Redesigning a two-helix minibinder against DNA recombination-mediator protein A

The target is DNA recombination-mediator protein A from Sphingobacteriaceae, in a sequence that may be only one domain of the protein. The binder is a 63-residue minibinder: an N-terminal loop followed by two helices.

Target sequence: MTIGITGHQKLPDGSGLEWLRGGLISGIKDFKSIIYAYSSLAVGADQLFAKTVLQMSIDLIAVIPCLHYEKTFKGADQNSYFEMLSKCKTIETLDFSEPSEVAFFSAGKQVVVKSDVLFAIWDGNQAKGLGGTGDVVQYALSLKKTVVHLNPISRMKIIHN

Starting design: QQRATTLDFRGLKALLARLARLARRRARRSGGEDDDEEDEEFRRLLQEFLREFRREVRRQRRR

The two are predicted to dock like this:
């Protein structure tokens, strides 16, 4: 089976971050025979998930939304992006020439399509723009994918089938 | 429907590994330490990687 990630780019610090780490590890262990994990390696949820699955020895596949995606990362975040990219089993890239909300949403939808189970680090609020975390979760539910919702505000894990 | 292209990056592996090593070294530098030569090497390798990455994307799409 395969797993994937969607979630916020701004994550809590301290105990909230530790809760998210524990929730990811625990949630991933609930599923057996995981062959691939999919992430677009964005700052926040995507990279936390990527680091977690690599530490669990799960093969990571990058879903890169566009050319020039590396230019959206700043400072240490760009270093982290390339480090994780170097550890991927393979790279999938979408046919967009530059960063955009449409490219990012399309990458989120590709992650959903490739995944049997979607992990969502999501506060439960409606997306402010096109292709936010809520839009990706709604897309996954419309395809009847299993969603493991980790809410960093309530600190609750809920599984939607 | 947006196409996803899977890259065969065995030919890019050495460049990406070198770039990732430099990225890790740069990340380990505490905030007051400059290394212009290391940053220049990172920039040069990044440009080389991006050229080969784009070439590989085009090659896979012609299949």

In the starting model, the binder's loop runs alongside a strand of the target. Thr5 and Leu7 pair backbone to backbone with the target's Thr93 and Ile91, while Phe9 packs over Lys89, Thr90 and Ile91. The two helices cover a target helix, and its Phe82 is the hub: Leu19 from helix 1 and Phe42, Leu46 and Phe49 from helix 2 all pack against it. Around that greasy center sit polar contacts. Arg24 forms a salt bridge with the target's Glu83, Arg26 hydrogen-bonds to Asn79, Arg54 hydrogen-bonds to His68, and Arg61 forms a salt bridge with Asp95. Structures and binding changes alike are computed, and no measurement has confirmed the direction of any change.

Each round below alters the best design so far, which I call the parent.

Round 1 changes Arg3 to Lys, in the N-terminal loop. Seemingly, the variant's predicted affinity for the target is about the same as the parent's, so the parent stays. Arg3 only grazes the target's Thr93, Leu94 and Asp95, and Lys3 does likewise. Both side chains are positively charged, which probably explains the small effect. Elsewhere, Arg54 loses its hydrogen bond to the target's His68, at no clear predicted cost.

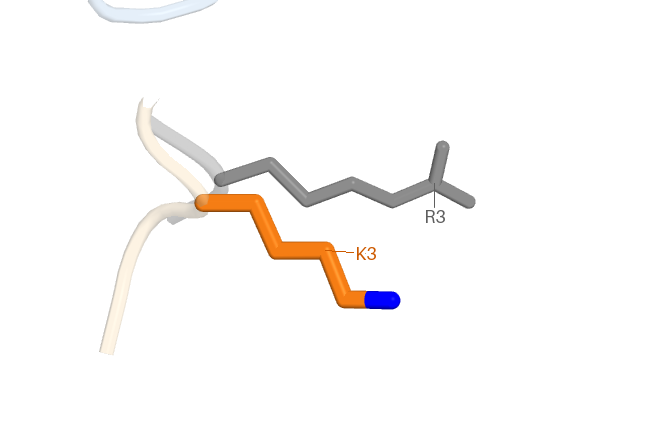
Close-up of Arg3 to Lys, with the old side chain gray and the new one orange; target residues are blue in these views, but none is close enough to be drawn here. Here and below, any dashes link polar atoms that lie close in one sampled model; a bond that most other predictions lack is treated as absent in the text.

Round 2 changes Leu19 to Trp on helix 1, and Phe53 to Leu and Arg61 to Asn on helix 2. Per the run, this trio appears to compromise predicted binding badly, and the parent stays. In the parent, Leu19 packs on the target's Phe82, Phe53 sits loosely near Leu67, Ile91 and Thr93, and Arg61 holds Asp95 through a salt bridge. The variant's modelled placement is too unsure for its new contacts to be read. Trp is much larger than Leu, and Asn lacks Arg's charge, but the round cannot say which change does the harm.

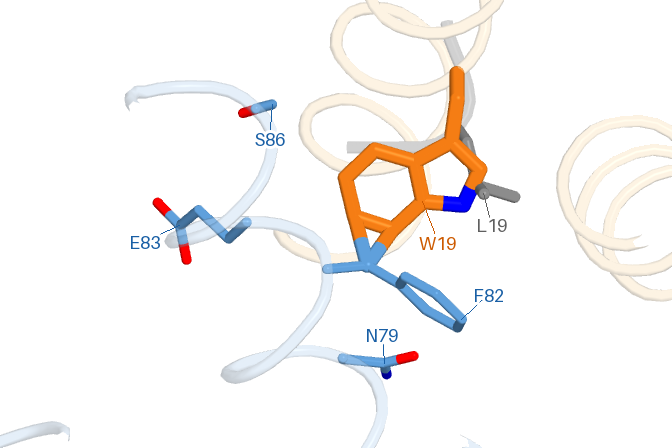
Close-up of Leu19 to Trp, with the target's Asn79, Phe82, Glu83 and Ser86.

Round 3 changes Ala27 to Arg on helix 1 and Arg54 to Tyr on helix 2. Predicted affinity for the double variant stays about the same, and the parent is kept. On paper the contacts improve. Arg27 gains a salt bridge with the target's Glu83, where Ala27 had only brushed Asn79. Tyr54 packs on Leu67 and His68 and hydrogen-bonds to His68 and Glu70, replacing Arg54's single hydrogen bond to His68. The contacts don't explain why this brings no predicted gain.

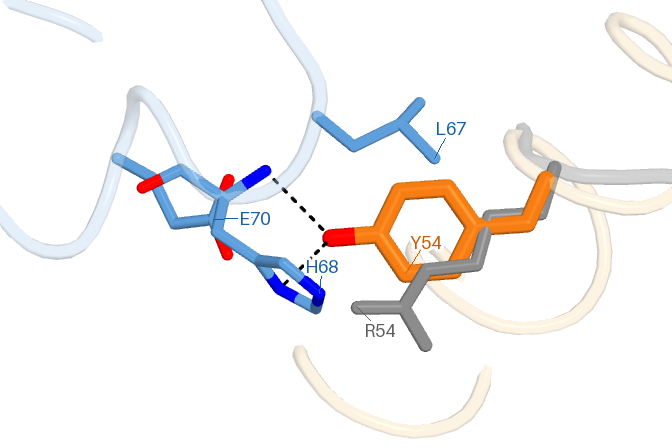
Close-up of Arg54 to Tyr, with the target's Leu67, His68 and Glu70.

Round 4 changes Arg24 to Lys, on helix 1. I'd call it neutral for binding the target, as far as the prediction goes, and the parent stays. Arg24 packs on the target's Glu83 and forms a salt bridge with it; Lys24 only skims that residue. Gln2, in the loop, also stops packing on Leu94. Lys keeps the positive charge facing an acidic residue, which may be enough to hold the prediction level.

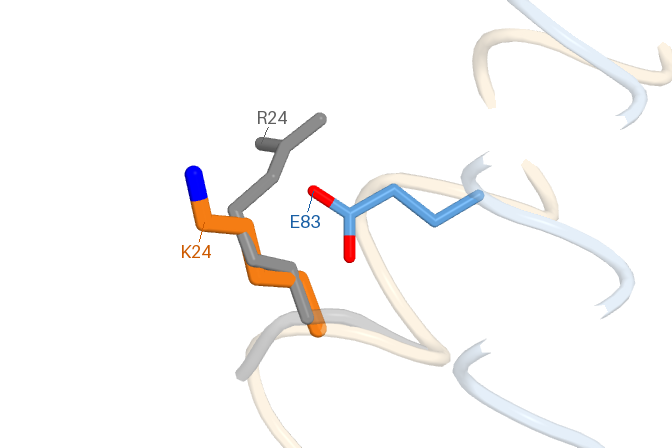
Close-up of Arg24 to Lys, with the target's Glu83.

Round 5 changes Arg26 to Glu, on helix 1. Seemingly, the variant's predicted affinity is far lower than the parent's, so the parent stays. Arg26 hydrogen-bonds to the target's Asn79. With Glu26, the model no longer settles on a dependable arrangement, so no replacement contact can be named. The likely problem is the reversal of charge on a face of the binder that looks toward acidic Glu83 as well as Asn79.

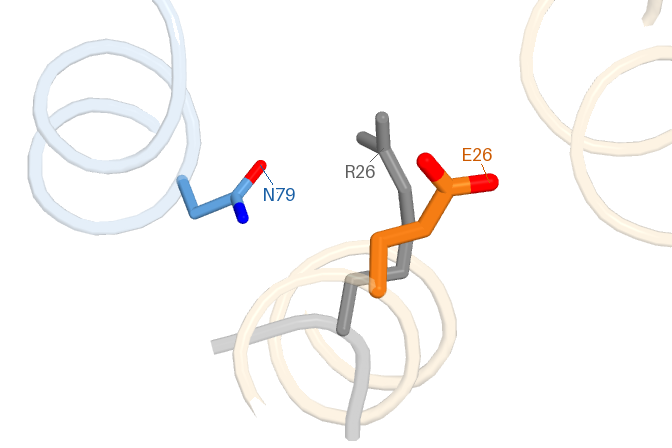
Close-up of Arg26 to Glu, with the target's Asn79.

Round 6 changes Val57 to His, on helix 2. Per the run, this appears to compromise predicted binding, and the parent is kept. Val57 has only a light touch on the target's Thr93, and the variant's pose is too uncertain to show what His57 does instead. His is larger and more polar than Val, which may suit this edge of the interface poorly, though so slight a starting contact doesn't account for the loss by itself.

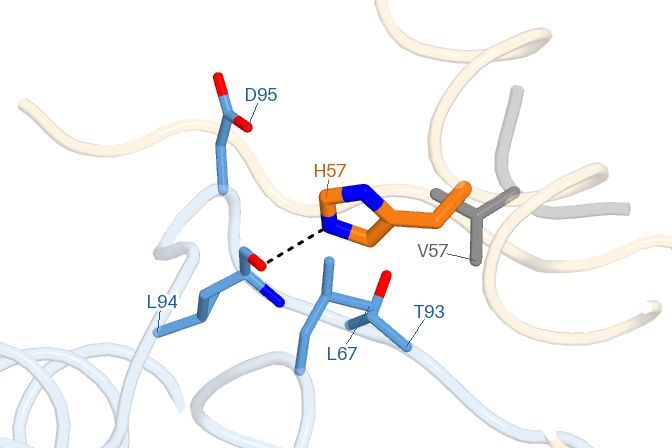
Close-up of Val57 to His, with the target's Leu67, Thr93, Leu94 and Asp95.

Round 7 changes Ala23 to Glu, on helix 1. Predicted affinity for the variant goes down sharply, and the parent stays. Ala23 packs directly on the target's Asn79, with helix 1 lying close at that point. Glu23 is both bulkier and charged, so it probably cannot take the same snug place. The modelled complex loses its reliable footing, leaving no new contact to describe.

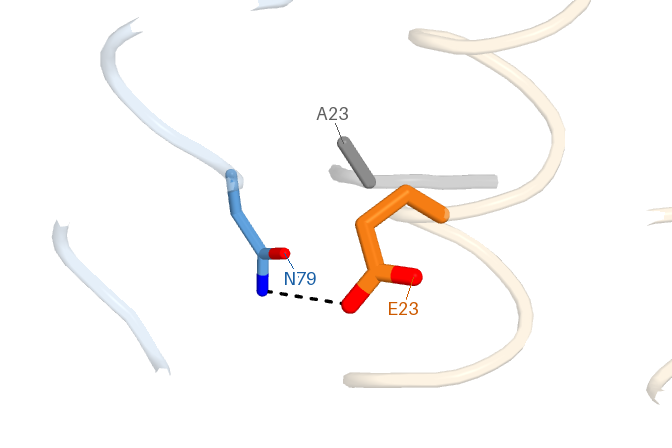
Close-up of Ala23 to Glu, with the target's Asn79.

Round 8 changes Thr6 to Gln in the loop, and Leu16 to Trp and Ala23 to Leu on helix 1. I'd call the trio a clear loser for binding the target, by prediction, and the parent stays. Before the changes, Thr6 lies lightly by the target's Thr90, Ile91 and Glu92, Leu16 packs on Leu85 and Ser86, and Ala23 packs on Asn79. Afterward, no trustworthy placement remains. All three new side chains are larger, so crowding is a fair suspicion, but the blame cannot be divided.

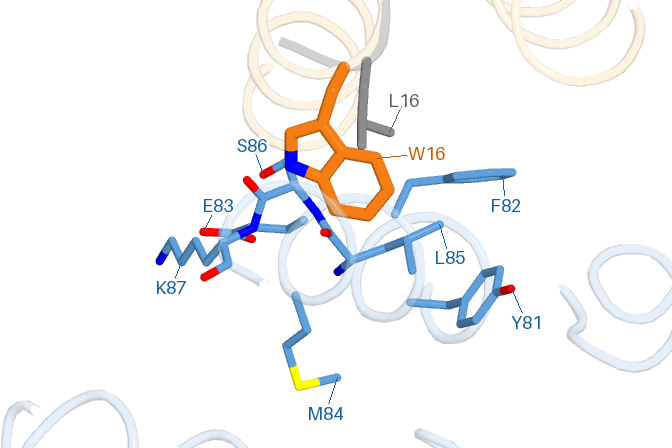
Close-up of Leu16 to Trp, the variant laid onto the earlier design's pose, with the target's Tyr81, Phe82, Glu83, Met84, Leu85, Ser86 and Lys87.

Round 9 changes Leu16 to Lys and Leu19 to Phe on helix 1, and Arg61 to Trp on helix 2. Seemingly, this variant's predicted affinity is far lower than the parent's, and the parent is kept. The parent has Leu16 against the target's Leu85 and Ser86, Leu19 against Phe82, and Arg61 paired with Asp95. None of these can be traced in the variant, whose position on the target is unsettled. Lys16 puts a charge where a nonpolar side chain had packed, a plausible contributor that the round doesn't isolate.

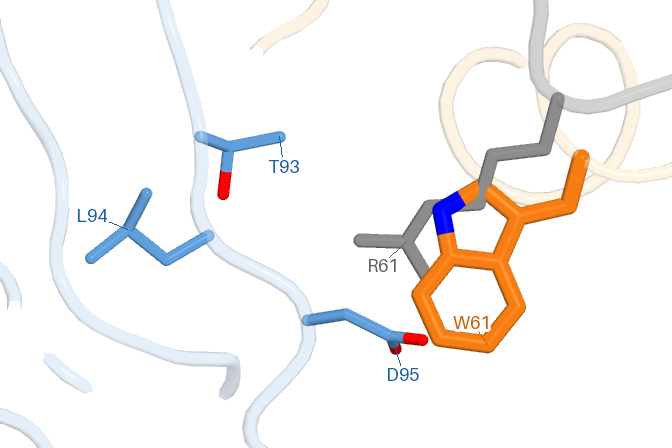
Close-up of Arg61 to Trp, the variant laid onto the earlier design's pose, with the target's Thr93, Leu94 and Asp95.

Round 10 changes Leu16 to Phe and Arg24 to Glu, both on helix 1. Per the run, the pair appears to compromise predicted binding severely, and the parent stays. Leu16 had packed on the target's Leu85 and Ser86, and Arg24 had bridged to Glu83. Glu24 would set one negative charge against another, which likely hurts, but Phe16 changes the shape of the packing at the same time. The model offers no dependable pose in which to weigh the two.

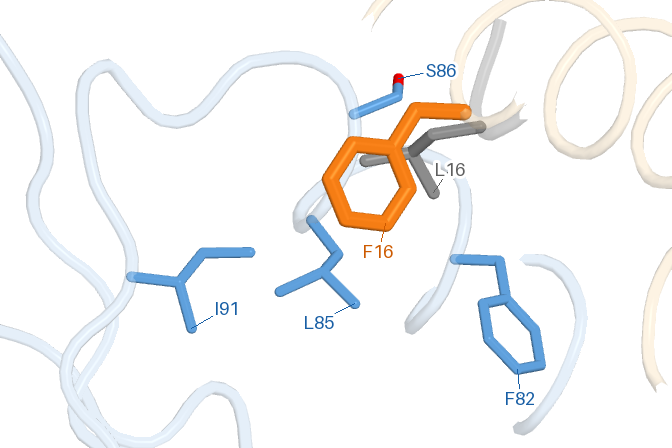
Close-up of Leu16 to Phe, with the target's Phe82, Leu85, Ser86 and Ile91.

Round 11 changes Ala20 to Lys on helix 1, and Leu46 and Leu50 to Tyr on helix 2. Predicted affinity for the triple variant drops steeply, and the parent stays. In the parent, Ala20 lies near the target's Phe82, Glu83 and Ser86, Leu46 packs on Phe82, and Leu50 packs on Glu70. The variant can't be placed with any assurance. Every new side chain is larger and more polar than the one it replaces, which may be too much for the middle of the interface, though no single change can be singled out.

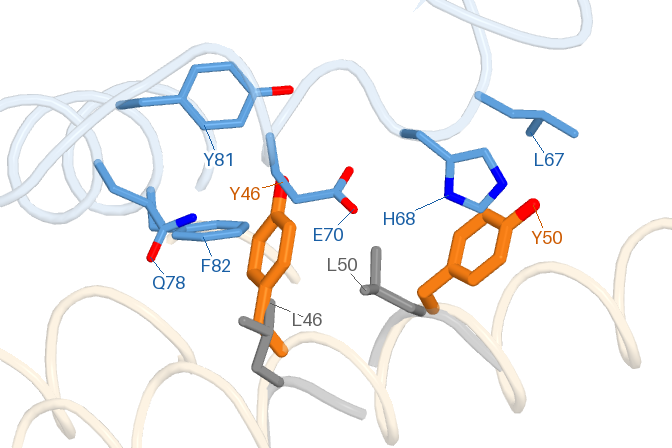
Close-up of Leu46 and Leu50 to Tyr, the variant laid onto the earlier design's pose, with the target's Leu67, His68, Glu70, Gln78, Tyr81 and Phe82.

Round 12 changes Gln2 to Pro and Thr5 to Val, both in the loop. I'd call the pair a predicted winner for binding the target, and it becomes the new parent. Gln2 packs on the target's Leu94 and Phe96 and hydrogen-bonds to the backbone of Asp95; Pro2 keeps only the packing on Phe96. Val5 preserves Thr5's backbone pairing with Thr93. Fewer contacts don't explain a gain, but proline stiffens a chain and valine favors extended strands, which may suit a segment lying along a strand. The two changes aren't separated.

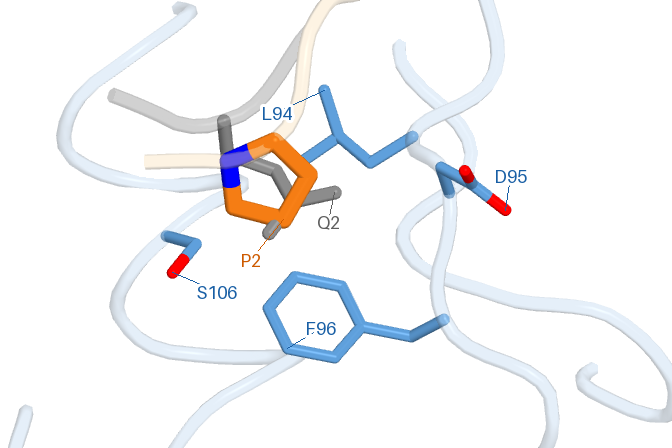
Close-up of Gln2 to Pro, with the target's Leu94, Asp95, Phe96 and Ser106.

Round 13 changes Arg26 to Val, on helix 1. Seemingly, the variant's predicted affinity is lower than the new parent's, so that parent stays. Arg26 hydrogen-bonds to the target's Asn79, whereas Val26 makes no lasting contact. A nonpolar side chain cannot replace that hydrogen bond, the probable reason for the loss.

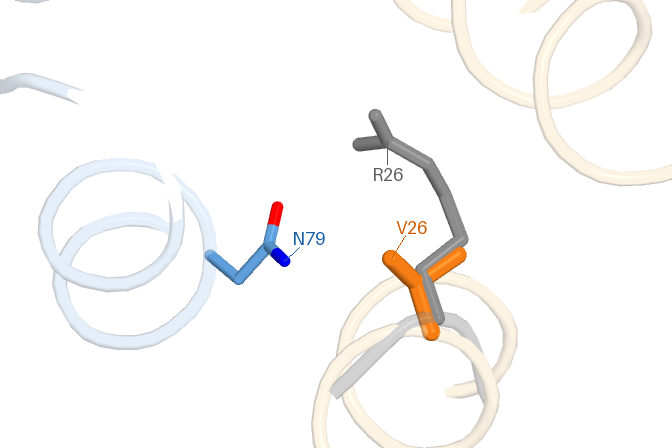
Close-up of Arg26 to Val, with the target's Asn79.

Round 14 changes Thr6 to Trp, in the loop. Per the run, this appears to compromise predicted binding, and the parent stays. Yet the contacts grow: Trp6 packs on the target's Ile61, Thr90 and Glu92, where Thr6 had made only light contact. Arg3 gains a backbone pairing with Asp95, Leu7 a backbone hydrogen bond to Thr90, and Lys13 a side-chain hydrogen bond to the backbone of Cys88. The contacts don't explain the result; perhaps so large a side chain carries a cost that they don't show.

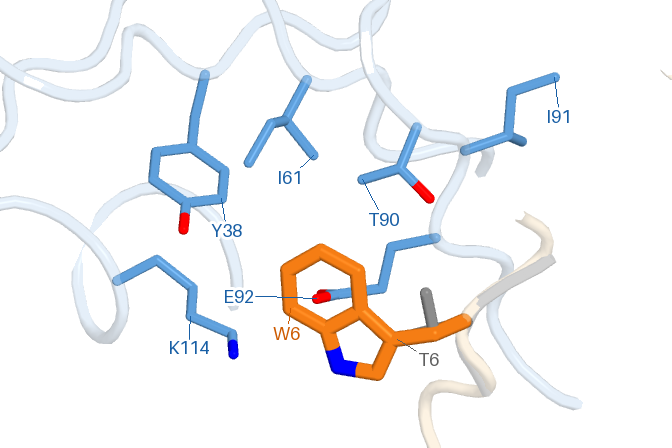
Close-up of Thr6 to Trp, with the target's Tyr38, Ile61, Thr90, Ile91, Glu92 and Lys114.

Round 15 changes Arg61 to Met, near the end of helix 2. Predicted affinity for the variant goes up, and it becomes the parent. Arg61 packs on the target's Asp95 and forms a salt bridge with it; Met61 keeps the packing and gives up the charge pairing. Arg3 now pairs backbone to backbone with Asp95. The salt bridge therefore seems dispensable, though the contacts don't fully explain why losing it should help.

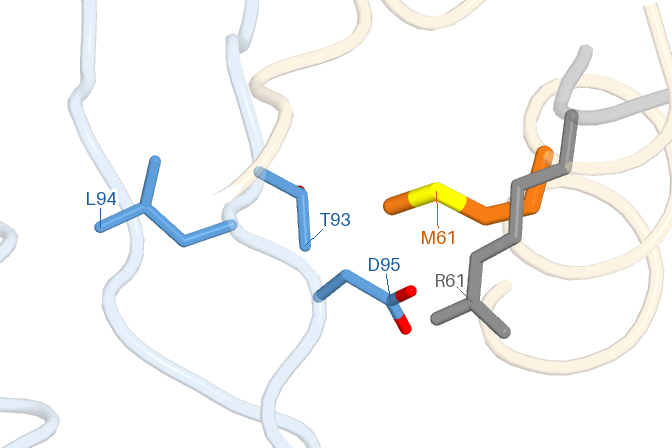
Close-up of Arg61 to Met, with the target's Thr93, Leu94 and Asp95.

Round 16 changes Arg24 to Asp on helix 1 and Leu46 to Asn on helix 2. I'd call the pair a loser for binding the target, by prediction, and the Met61 parent stays. Asp24 moves from the target's Glu83 to Asn79, while Asn46 leaves Phe82 to pack on and hydrogen-bond to Glu70. Ala20 picks up packing on Phe82 and Glu83, and Lys13 hydrogen-bonds to the backbone of Cys88. Against that, Arg26 loses Asn79, Arg3 loses its pairing with Asp95, and Phe9 loses Ile91. An acidic residue near Glu83 and a polar one in place of Leu46 both look unfavorable, but their shares are unknown.

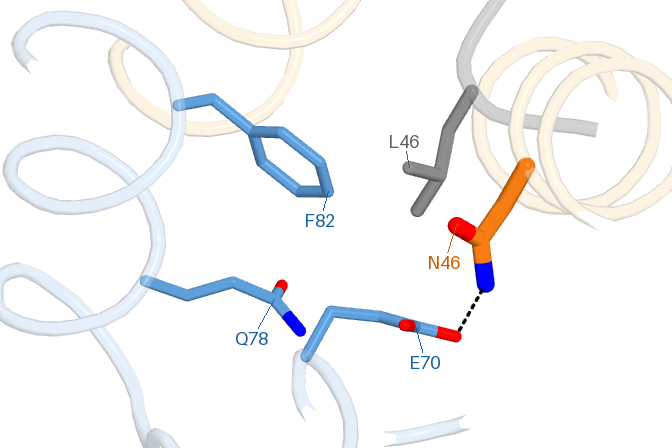
Close-up of Leu46 to Asn, with the target's Glu70, Gln78 and Phe82.

Round 17 changes Lys13 to Phe, at the start of helix 1. Seemingly, the variant's predicted affinity is higher than the parent's, and it becomes the new parent. Lys13 has no steady partner on the target, while Phe13 packs on Ile91. Phe9 gives up its own packing on Ile91 in exchange. A nonpolar aromatic ring is a natural match for the exposed isoleucine, which probably accounts for the gain.

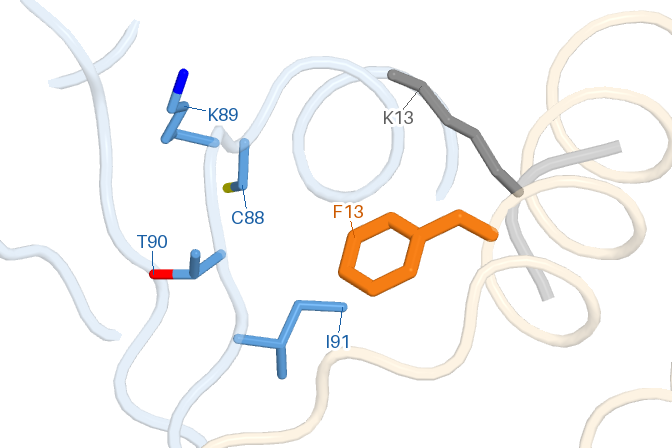
Close-up of Lys13 to Phe, with the target's Cys88, Lys89, Thr90 and Ile91.

Round 18 changes Phe13 to Tyr on helix 1, and Phe42 to Tyr and Leu46 to Val on helix 2. Per the run, the trio appears to boost predicted binding, and it is carried forward. Tyr13 still packs on the target's Ile91, adds Thr90, and hydrogen-bonds to the backbone of Ile91. Tyr42 stays on Phe82 while packing on and hydrogen-bonding to Gln78. Val46 keeps its hold on Phe82, though Val57 no longer packs on Thr93. The tyrosines probably help by adding polar contacts without losing the aromatic ones, but the three changes were tried only together.

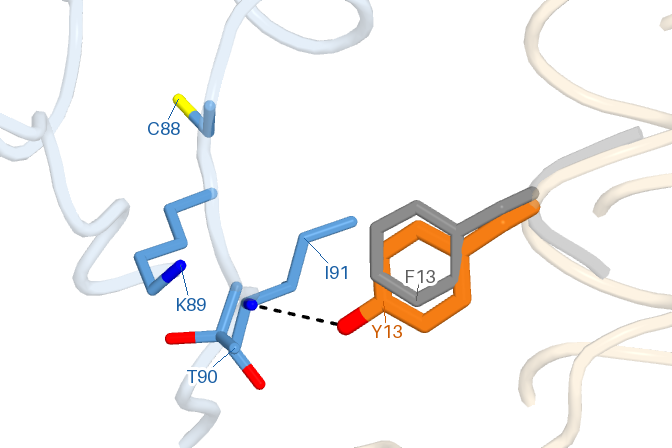
Close-up of Phe13 to Tyr, with the target's Cys88, Lys89, Thr90 and Ile91.

This last variant is the best design overall, with a predicted improvement over the start that is large. It differs at six positions: Pro2, Val5, Tyr13, Tyr42, Val46 and Met61.

Final design: QPRAVTLDFRGLYALLARLARLARRRARRSGGEDDDEEDEEYRRLVQEFLREFRREVRRQMRR

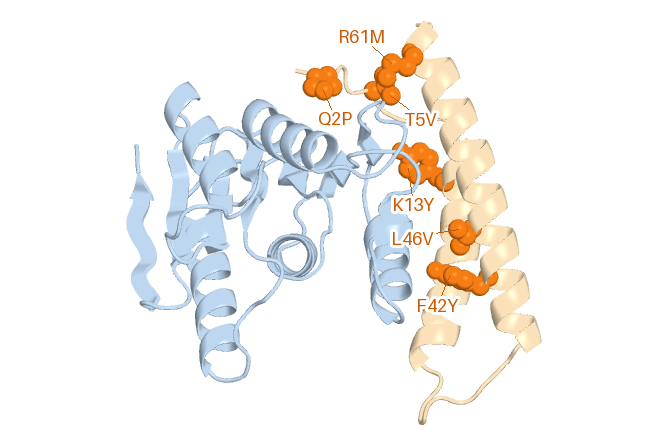
The whole final complex, with the target pale blue, the binder pale orange, and the side chains that differ from the start shown as orange spheres.

What do the predictions favor against this target? First, a loop that pairs with the strand around Ile91 and Thr93. Leu7 and residue 5 carry that pairing, and Pro2 with Val5 is favored as a pair. Position 6 is better left small: Trp is predicted to hurt despite its added contacts, and Gln appears only in a losing combination.

Next comes the greasy center around Phe82. Leu19, Phe49 and residues 42 and 46 cover it, with Leu16 beside them on Leu85 and Ser86. Nonpolar side chains of moderate size look safest here, with Tyr accepted at 42 and Val at 46 in the final trio. Larger or polar replacements at 16, 19 and 46 appear only in losing combinations, so that caution is reasonable but not isolated. Ala23 should stay small, since Glu alone is predicted to be very costly there. At position 13, an aromatic side chain over Ile91 is favored; Phe earns that on its own, and Tyr as part of a group.

Around the rim, Arg26 matters most, because both Glu and Val are predicted to weaken binding when tried alone. Position 24 tolerates Lys, while acidic residues there appear only in losing pairs, as one might expect beside Glu83. Position 61 needs no charge, and Met is favored over Arg. The broad lesson is to match the strand, keep the center nonpolar and well fitted, keep acidic side chains away from Glu83, and not assume that more contacts mean a better predicted binder.